Target sequence: MTDTMTDSRVYKVTAITDPETGDVEASAVFDTTSERLFHALTTKEICNWWVRPGVFNTQEWTGDIREGGRWGAAGVGGGQPYQLEGEFLTIDKPRKLTLSWKPVGAPVEPATLICDLEPQVSGVCLTLRHTGLPNAEICEKTRAGWETSLVRLQEIIAAEKS

Starting binder sequence: NEAKKLIHDFYYRYMFFMFDQPPASDDPEEKKKEIKKFKKQQKKFKKEMEEILELLKDDPEEYKKYKKIFKKMMKQFDKFIENYKNQ

The predicted pose of the binder on its target:
């Protein structure tokens, strides 16, 4: 058998809502470098992994990668276009990224997404905290979306190692 | 301030309702049933919008602002239903 490395690893993604704040926290370990993972967070690669299969997928992404720079994403969910936008609040490459987050044209205060990349003995742990969401139902939907997105990113990174 | 919290909660519920719908069924009866469900939900959203606007009636600038936003959201929902029909 010459062949294919079967990825028998169990993908381990933790995604929870905080019962006191309603904030979403999701984390996963990636078999790669912090620099590679930071690139996946700050380029059009987001279109490959900001997804919930059967529900939504991201099709366009742009970003001016600097503190105060703007980012935007667009995709389709439920047969409808969606657009997101925000601002990079903190950039500490390759360890930390904080950005504001809201649907384009929404009459709401932006949420905040905090990304921490922590090197491990073997790989990098990415932790996402998504704060400023309005209620438990929306927090659960957001949690589910980050869970599927992190699984997808793990699949992408694992495929690179083959 | 109370109205802003209601608008925040409402907008996300409205947005995710459309986002979370699975693809249209190949079964014409199931598809027709889902479209009826969407039209019923649209009426509920419209009623909520009217209730929010009532809370804003004493602030003409906010009232006018959200009336315009809600009108656009109802058009977006119409398009969501139309897109579902055409899947």

The target is an SRPBCC domain-containing protein from Alphaproteobacteria, and the binder is an 87-residue helical minibinder. The target site comprises a strand-and-loop stretch from Gly77 to Tyr82, a proline-rich run from Pro103 to Pro110, loop residues Gly132, Pro134 and Asn135, and helical Ile138 and Lys141.

Every structure and binding verdict here comes from computation rather than experiment. Each variant is built on, and compared with, the best design so far, called the incumbent. Substitutions are always in the binder.

## Variant 1

Q: The starting design has no reliable pose, so the contacts of Glu2 in helix 1 and Gln76 in helix 3 are unknown. Which way does predicted affinity move with Glu2Lys/Gln76Arg?

A: Upward, and this becomes the incumbent. Lys2 makes no lasting contact, while Arg76 hydrogen-bonds to the backbone of target Pro81. That bond may help anchor helix 3, though neither substitution is tested alone.

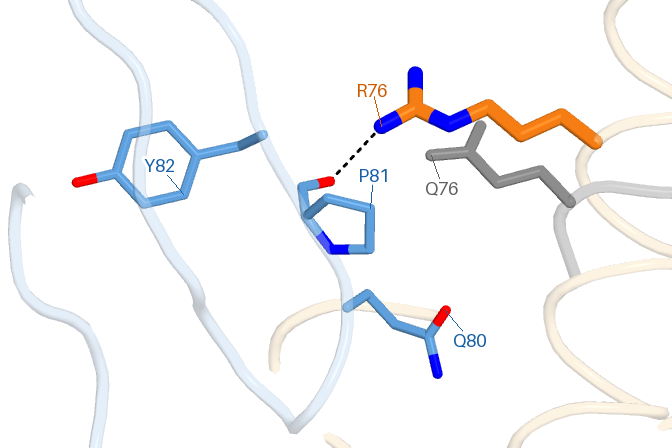
Gln76Arg near target Gln80, Pro81 and Tyr82, with the old side chain gray, the new one orange and target residues blue. Only one of the repeated predictions is pictured each time, with dashes for its possible hydrogen bonds; some don't hold up in repeat predictions, and the text doesn't count them.

## Variant 2

Q: Binder Tyr12 rests on target Pro134 and Ile138, Asp20 forms a salt bridge with target Lys141, and binder Phe80 lies against target Gln80. Which is predicted to bind more strongly, Tyr12Leu/Asp20Met/Phe80Met or the incumbent?

A: The incumbent, by far. The variant has no dependable pose. Losing aromatic surface and a charge pair could both matter, but their shares cannot be separated.

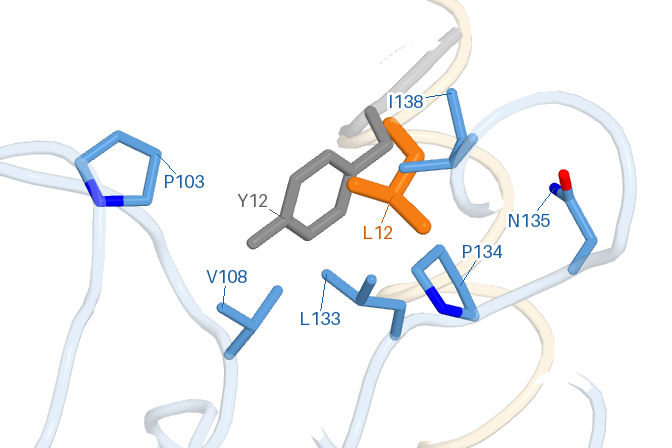
Tyr12Leu laid onto the earlier design's pose, near target Pro103, Pro134 and Ile138.

## Variant 3

Q: His8, in helix 1, sits against target Val108 and Pro134. Does His8Lys compromise predicted recognition?

A: No, it is about the same, and the incumbent stays. Lys8 keeps that packing and hydrogen-bonds to the backbone of target Gly132, while binder Ile7 leaves target Pro107. The gain and loss may cancel.

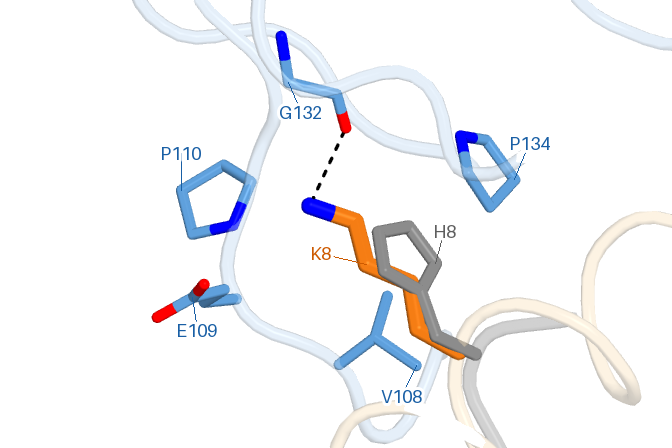
His8Lys near target Val108, Gly132 and Pro134.

## Variant 4

Q: His8 still touches target Val108 and Pro134, and Ile69 in helix 3 meets target Pro107. Is His8Trp/Ile69Tyr a gain or a loss for predicted binding?

A: Seemingly a large loss, so it is dropped. No convincing pose remains. Both replacements are bulkier, and either might crowd the target's loops.

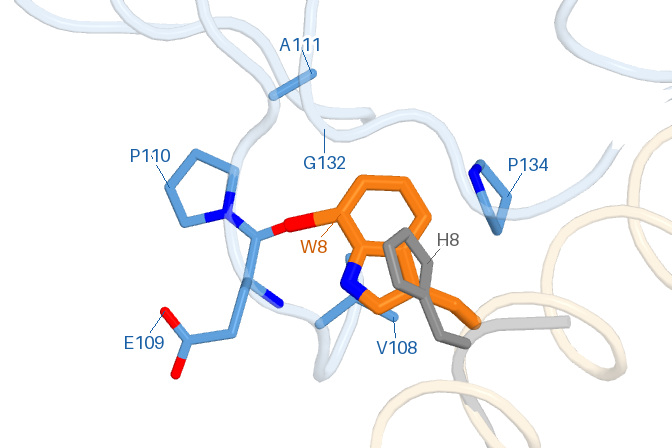
His8Trp near target Val108, Pro110 and Pro134.

## Variant 5

Q: Phe19, in helix 1, contacts target Gly77 and Tyr82, and its backbone hydrogen-bonds to that of target Gly78. What is the call on Phe19Leu: keep, cut or indifferent?

A: Keep; predicted binding improves. Leu19 preserves all these contacts, so they do not explain the gain. A smaller hydrophobic side chain may simply fit more comfortably.

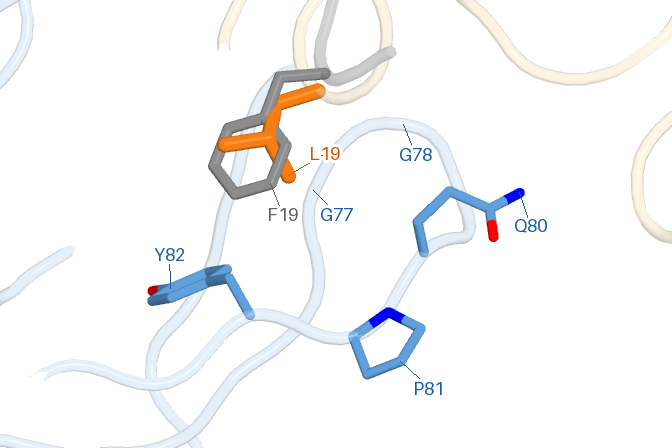
Phe19Leu near target Gly77, Gly78 and Tyr82.

## Variant 6

Q: In helix 1, Asp9 hydrogen-bonds to target Asn135, and Phe16 covers target Ile138 and Lys141. Where does Asp9Glu/Phe16Glu send predicted affinity?

A: Sharply downward, and the incumbent stands. The model cannot place this variant with confidence. Glu9 may be too long for the hydrogen bond, or Glu16 too polar for Ile138.

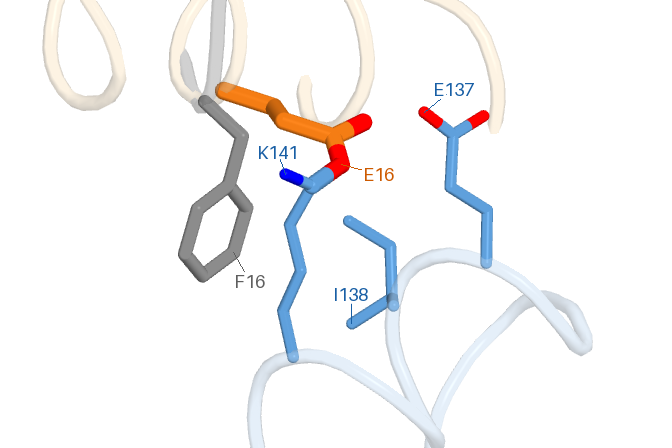
Phe16Glu near target Glu137, Ile138 and Lys141.

## Variant 7

Q: With Phe16 still against target Ile138 and Lys141, how does Phe16Arg rank against the incumbent?

A: The incumbent is predicted to bind far more strongly and stays. Again no reliable pose emerges. This lone substitution suggests that position 16 needs a nonpolar face for Ile138 and the hydrocarbon stem of Lys141, which would also fit the result with glutamate.

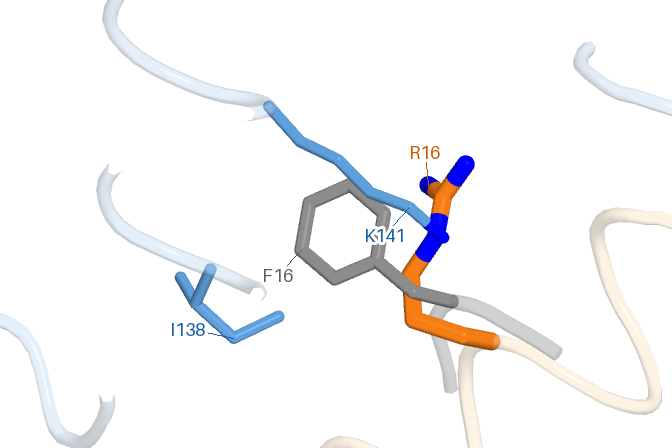
Phe16Arg near target Ile138 and Lys141.

## Variant 8

Q: Lys32, in helix 2, has no consistent contact with the target. Does Lys32Gln compromise predicted recognition?

A: No, it is essentially unaffected, and the incumbent remains. Gln32 also stays clear of the target, which probably explains the indifference.

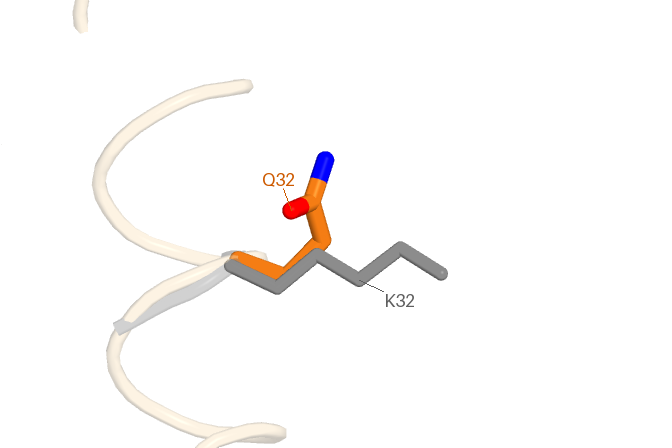
Lys32Gln, with no target residue close enough to draw.

## Variant 9

Q: Binder Ile7 touches target Pro107, loop residue Gln21 grazes target Gly78, and binder Phe80 rests on target Gln80. Would you expect a gain or a loss from Ile7Val/Gln21Arg/Phe80Arg?

A: A predicted loss, so it is discarded. Val7 keeps Pro107, and Arg21 brushes target Gly54 and Gly78. Arg80 lies against target Gly78 and Gln80, hydrogen-bonding to the Gly78 backbone. Binder Tyr11 gains target Val108, but binder Asn83 loses its hydrogen bond to target Gln80. These mixed changes reveal no clear cause.

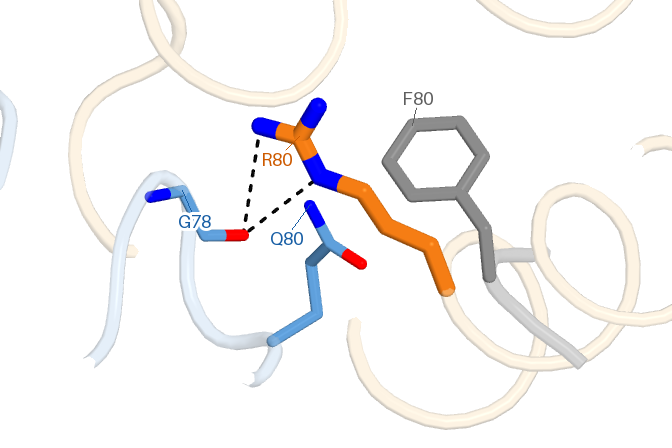
Binder Phe80Arg near target Gly78 and Gln80.

## Variant 10

Q: Met18 in helix 1 skims target Gly77 and Gly78, Lys32 has no regular partner, and Tyr66 in helix 3 meets target Pro107. Keep, cut or indifferent on Met18Leu/Lys32Gln/Tyr66Ile?

A: Keep all three; predicted binding improves. Each new residue mirrors its predecessor's contacts, and binder Asn83 loses its hydrogen bond to target Gln80, so contacts do not account for the gain. Lys32Gln alone is neutral, which hints at a better fit at 18 or 66.

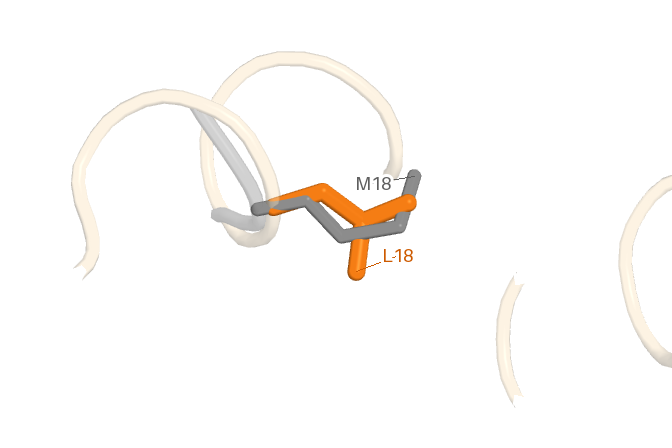
Met18Leu, with no target residue close enough to draw.

## Variant 11

Q: Leu18 only brushes target Gly77 and Gly78. Which way does predicted affinity move with Leu18His?

A: Far downward, so Leu18 stays. The variant has no trustworthy pose, which such light contact hardly explains. Methionine and leucine are both nonpolar and favor helices, so histidine may disturb the binder's own structure.

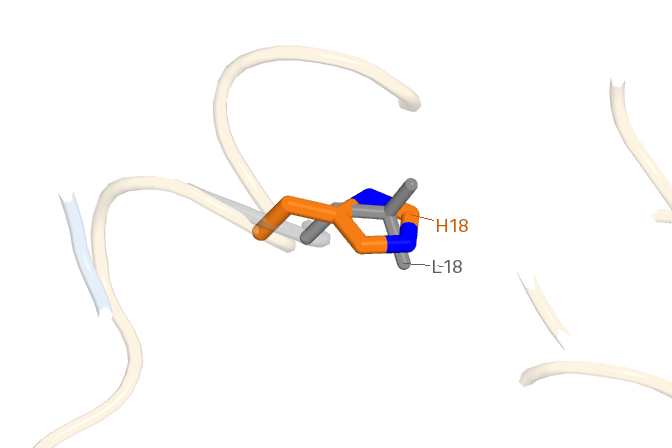
Leu18His, with no target residue close enough to draw.

## Variant 12

Q: Asp20 pairs with target Lys141, and Ile66 rests on target Pro107. Which is predicted to bind more strongly, Asp20Ser/Ile66Leu or the incumbent?

A: The incumbent, which stays. Leu66 retains Pro107, but Ser20 has no stable partner. Binder Tyr11 gains target Val108 and Leu19 gains target Gln80, while Tyr12 loses target Leu133. The missing salt bridge is a plausible cause, though it is not isolated.

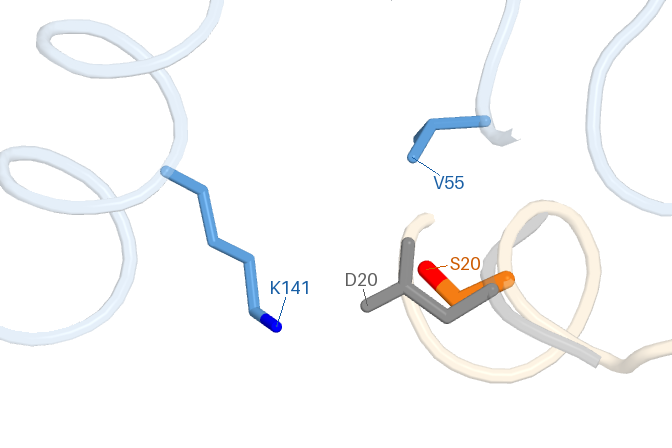
Asp20Ser near target Val55 and Lys141.

## Variant 13

Q: His8 lies against target Val108 and Pro134, while Lys65 in helix 3 makes no lasting contact. Does His8Lys/Lys65Tyr compromise predicted recognition?

A: No, it improves, giving a new incumbent. Lys8 touches Val108 and hydrogen-bonds to the backbone of target Gly132. Tyr65 settles on target Pro107 as binder Ile7 leaves it. Aromatic rings pack well on proline, and His8Lys is neutral in an earlier background, but the two substitutions may also work together here.

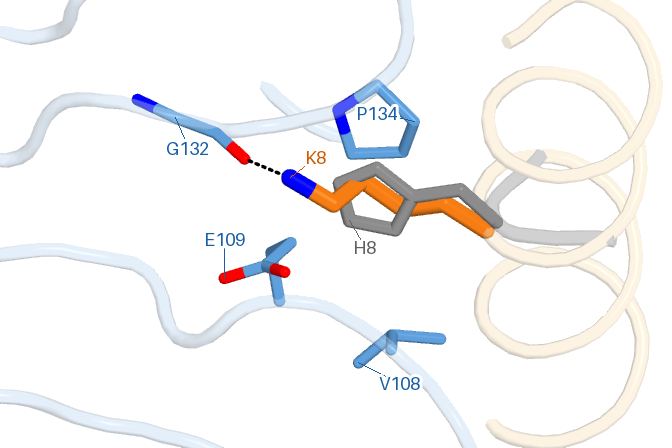
His8Lys near target Val108, Glu109, Gly132 and Pro134.

## Variant 14

Q: Met15 in helix 1 contacts target Pro103, and Asn83 in helix 3 grazes target Gln80. Is Met15Leu/Asn83Glu a gain or a loss for predicted binding?

A: Seemingly a gain, and both carry forward. Leu15 and Glu83 keep the same partners, leaving the reason uncertain. The less flexible leucine might pack more neatly, or glutamate might steady the helix.

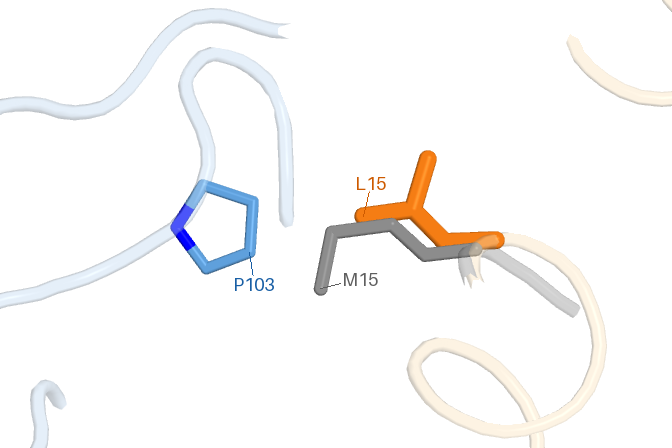
Met15Leu near target Pro103.

## Variant 15

Q: In this incumbent, Lys8 rests on target Val108 and Pro134 and hydrogen-bonds to the backbones of target Glu109 and Gly132. Asp20 pairs with target Lys141. What is the call on Lys8Arg/Asp20Asn?

A: Cut; predicted binding worsens greatly. Arg8 keeps the packing and the Gly132 bond but loses the Glu109 bond. Uncharged Asn20 merely skims target Val55 and Lys141, while binder Ile7 regains target Pro107. Either lost polar interaction could be responsible.

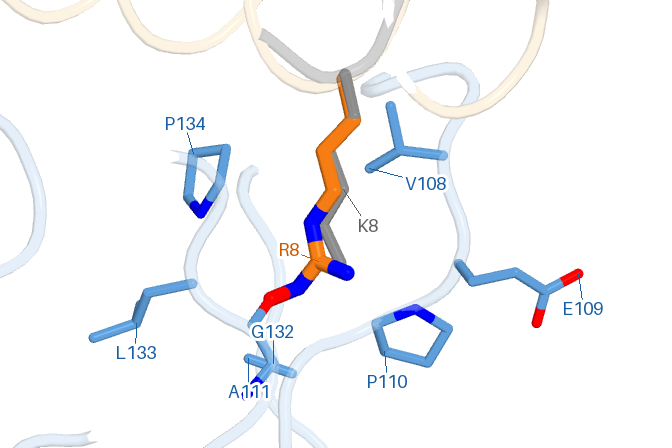
Lys8Arg near target Val108, Glu109, Gly132 and Pro134.

## Variant 16

Q: Neither Asn1 at the binder's tip nor Gln42 in helix 2 holds a contact with the target. Where does Asn1Ser/Gln42Arg send predicted affinity?

A: Nowhere much, and the incumbent stays. Ser1 and Arg42 likewise find no partner, which probably explains the flat result.

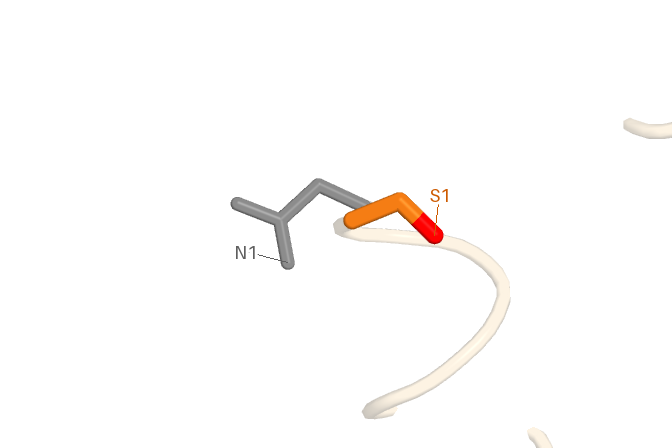
Asn1Ser, with no target residue close enough to draw.

## The resulting design

Variant 14 is the overall best, with a confidently modelled interface and far better predicted binding than the start.

Final binder sequence: NKAKKLIKDFYYRYLFFLLDQPPASDDPEEKQKEIKKFKKQQKKFKKEMEEILELLKDDPEEYKYIKKIFKKMMKRFDKFIEEYKNQ

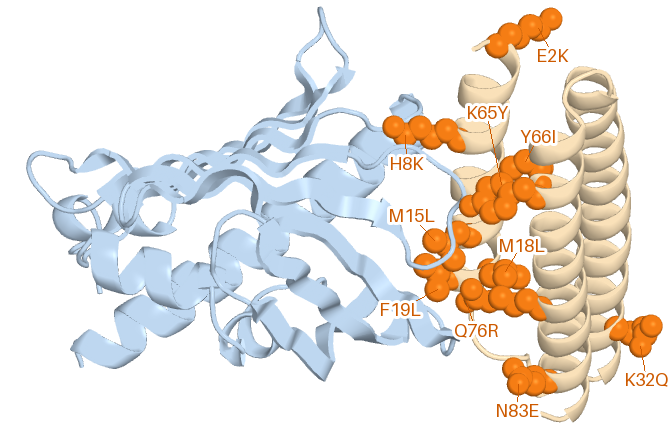
The final complex, with the target pale blue, the binder pale orange and side chains that differ from the start as orange spheres.

## What this target wants

The predictions favor a hydrophobic face on binder helix 1. Tyr11 covers target Pro103, Ala106 and Pro107, Tyr12 covers Pro103, Pro134 and Ile138, and Leu15 adds to the packing on Pro103. Phe16 lies on target Ile138 and Lys141, while Leu19, preferred over phenylalanine, meets target Gly77, Gln80 and Tyr82 and makes a backbone bond to Gly78. From helix 3, Tyr65, Ile66 and Ile69 gather around target Pro107, and binder Phe80 rests on target Gln80.

Polar residues complete the modelled interface. Binder Lys8 reaches the backbones of target Glu109 and Gly132, and Arg76 that of target Pro81. Binder Asp9 bonds to target Asn135, and Asp20 pairs with target Lys141.

The predictions argue most directly against arginine at 16 and histidine at 18, so both positions are best kept nonpolar. Every variant lacking the acid at 20 also fares worse, as do those adding bulk at 8 and 69 or replacing Phe80, though always alongside other substitutions. The changes tried at 1, 32 and 42, away from the interface, make little predicted difference.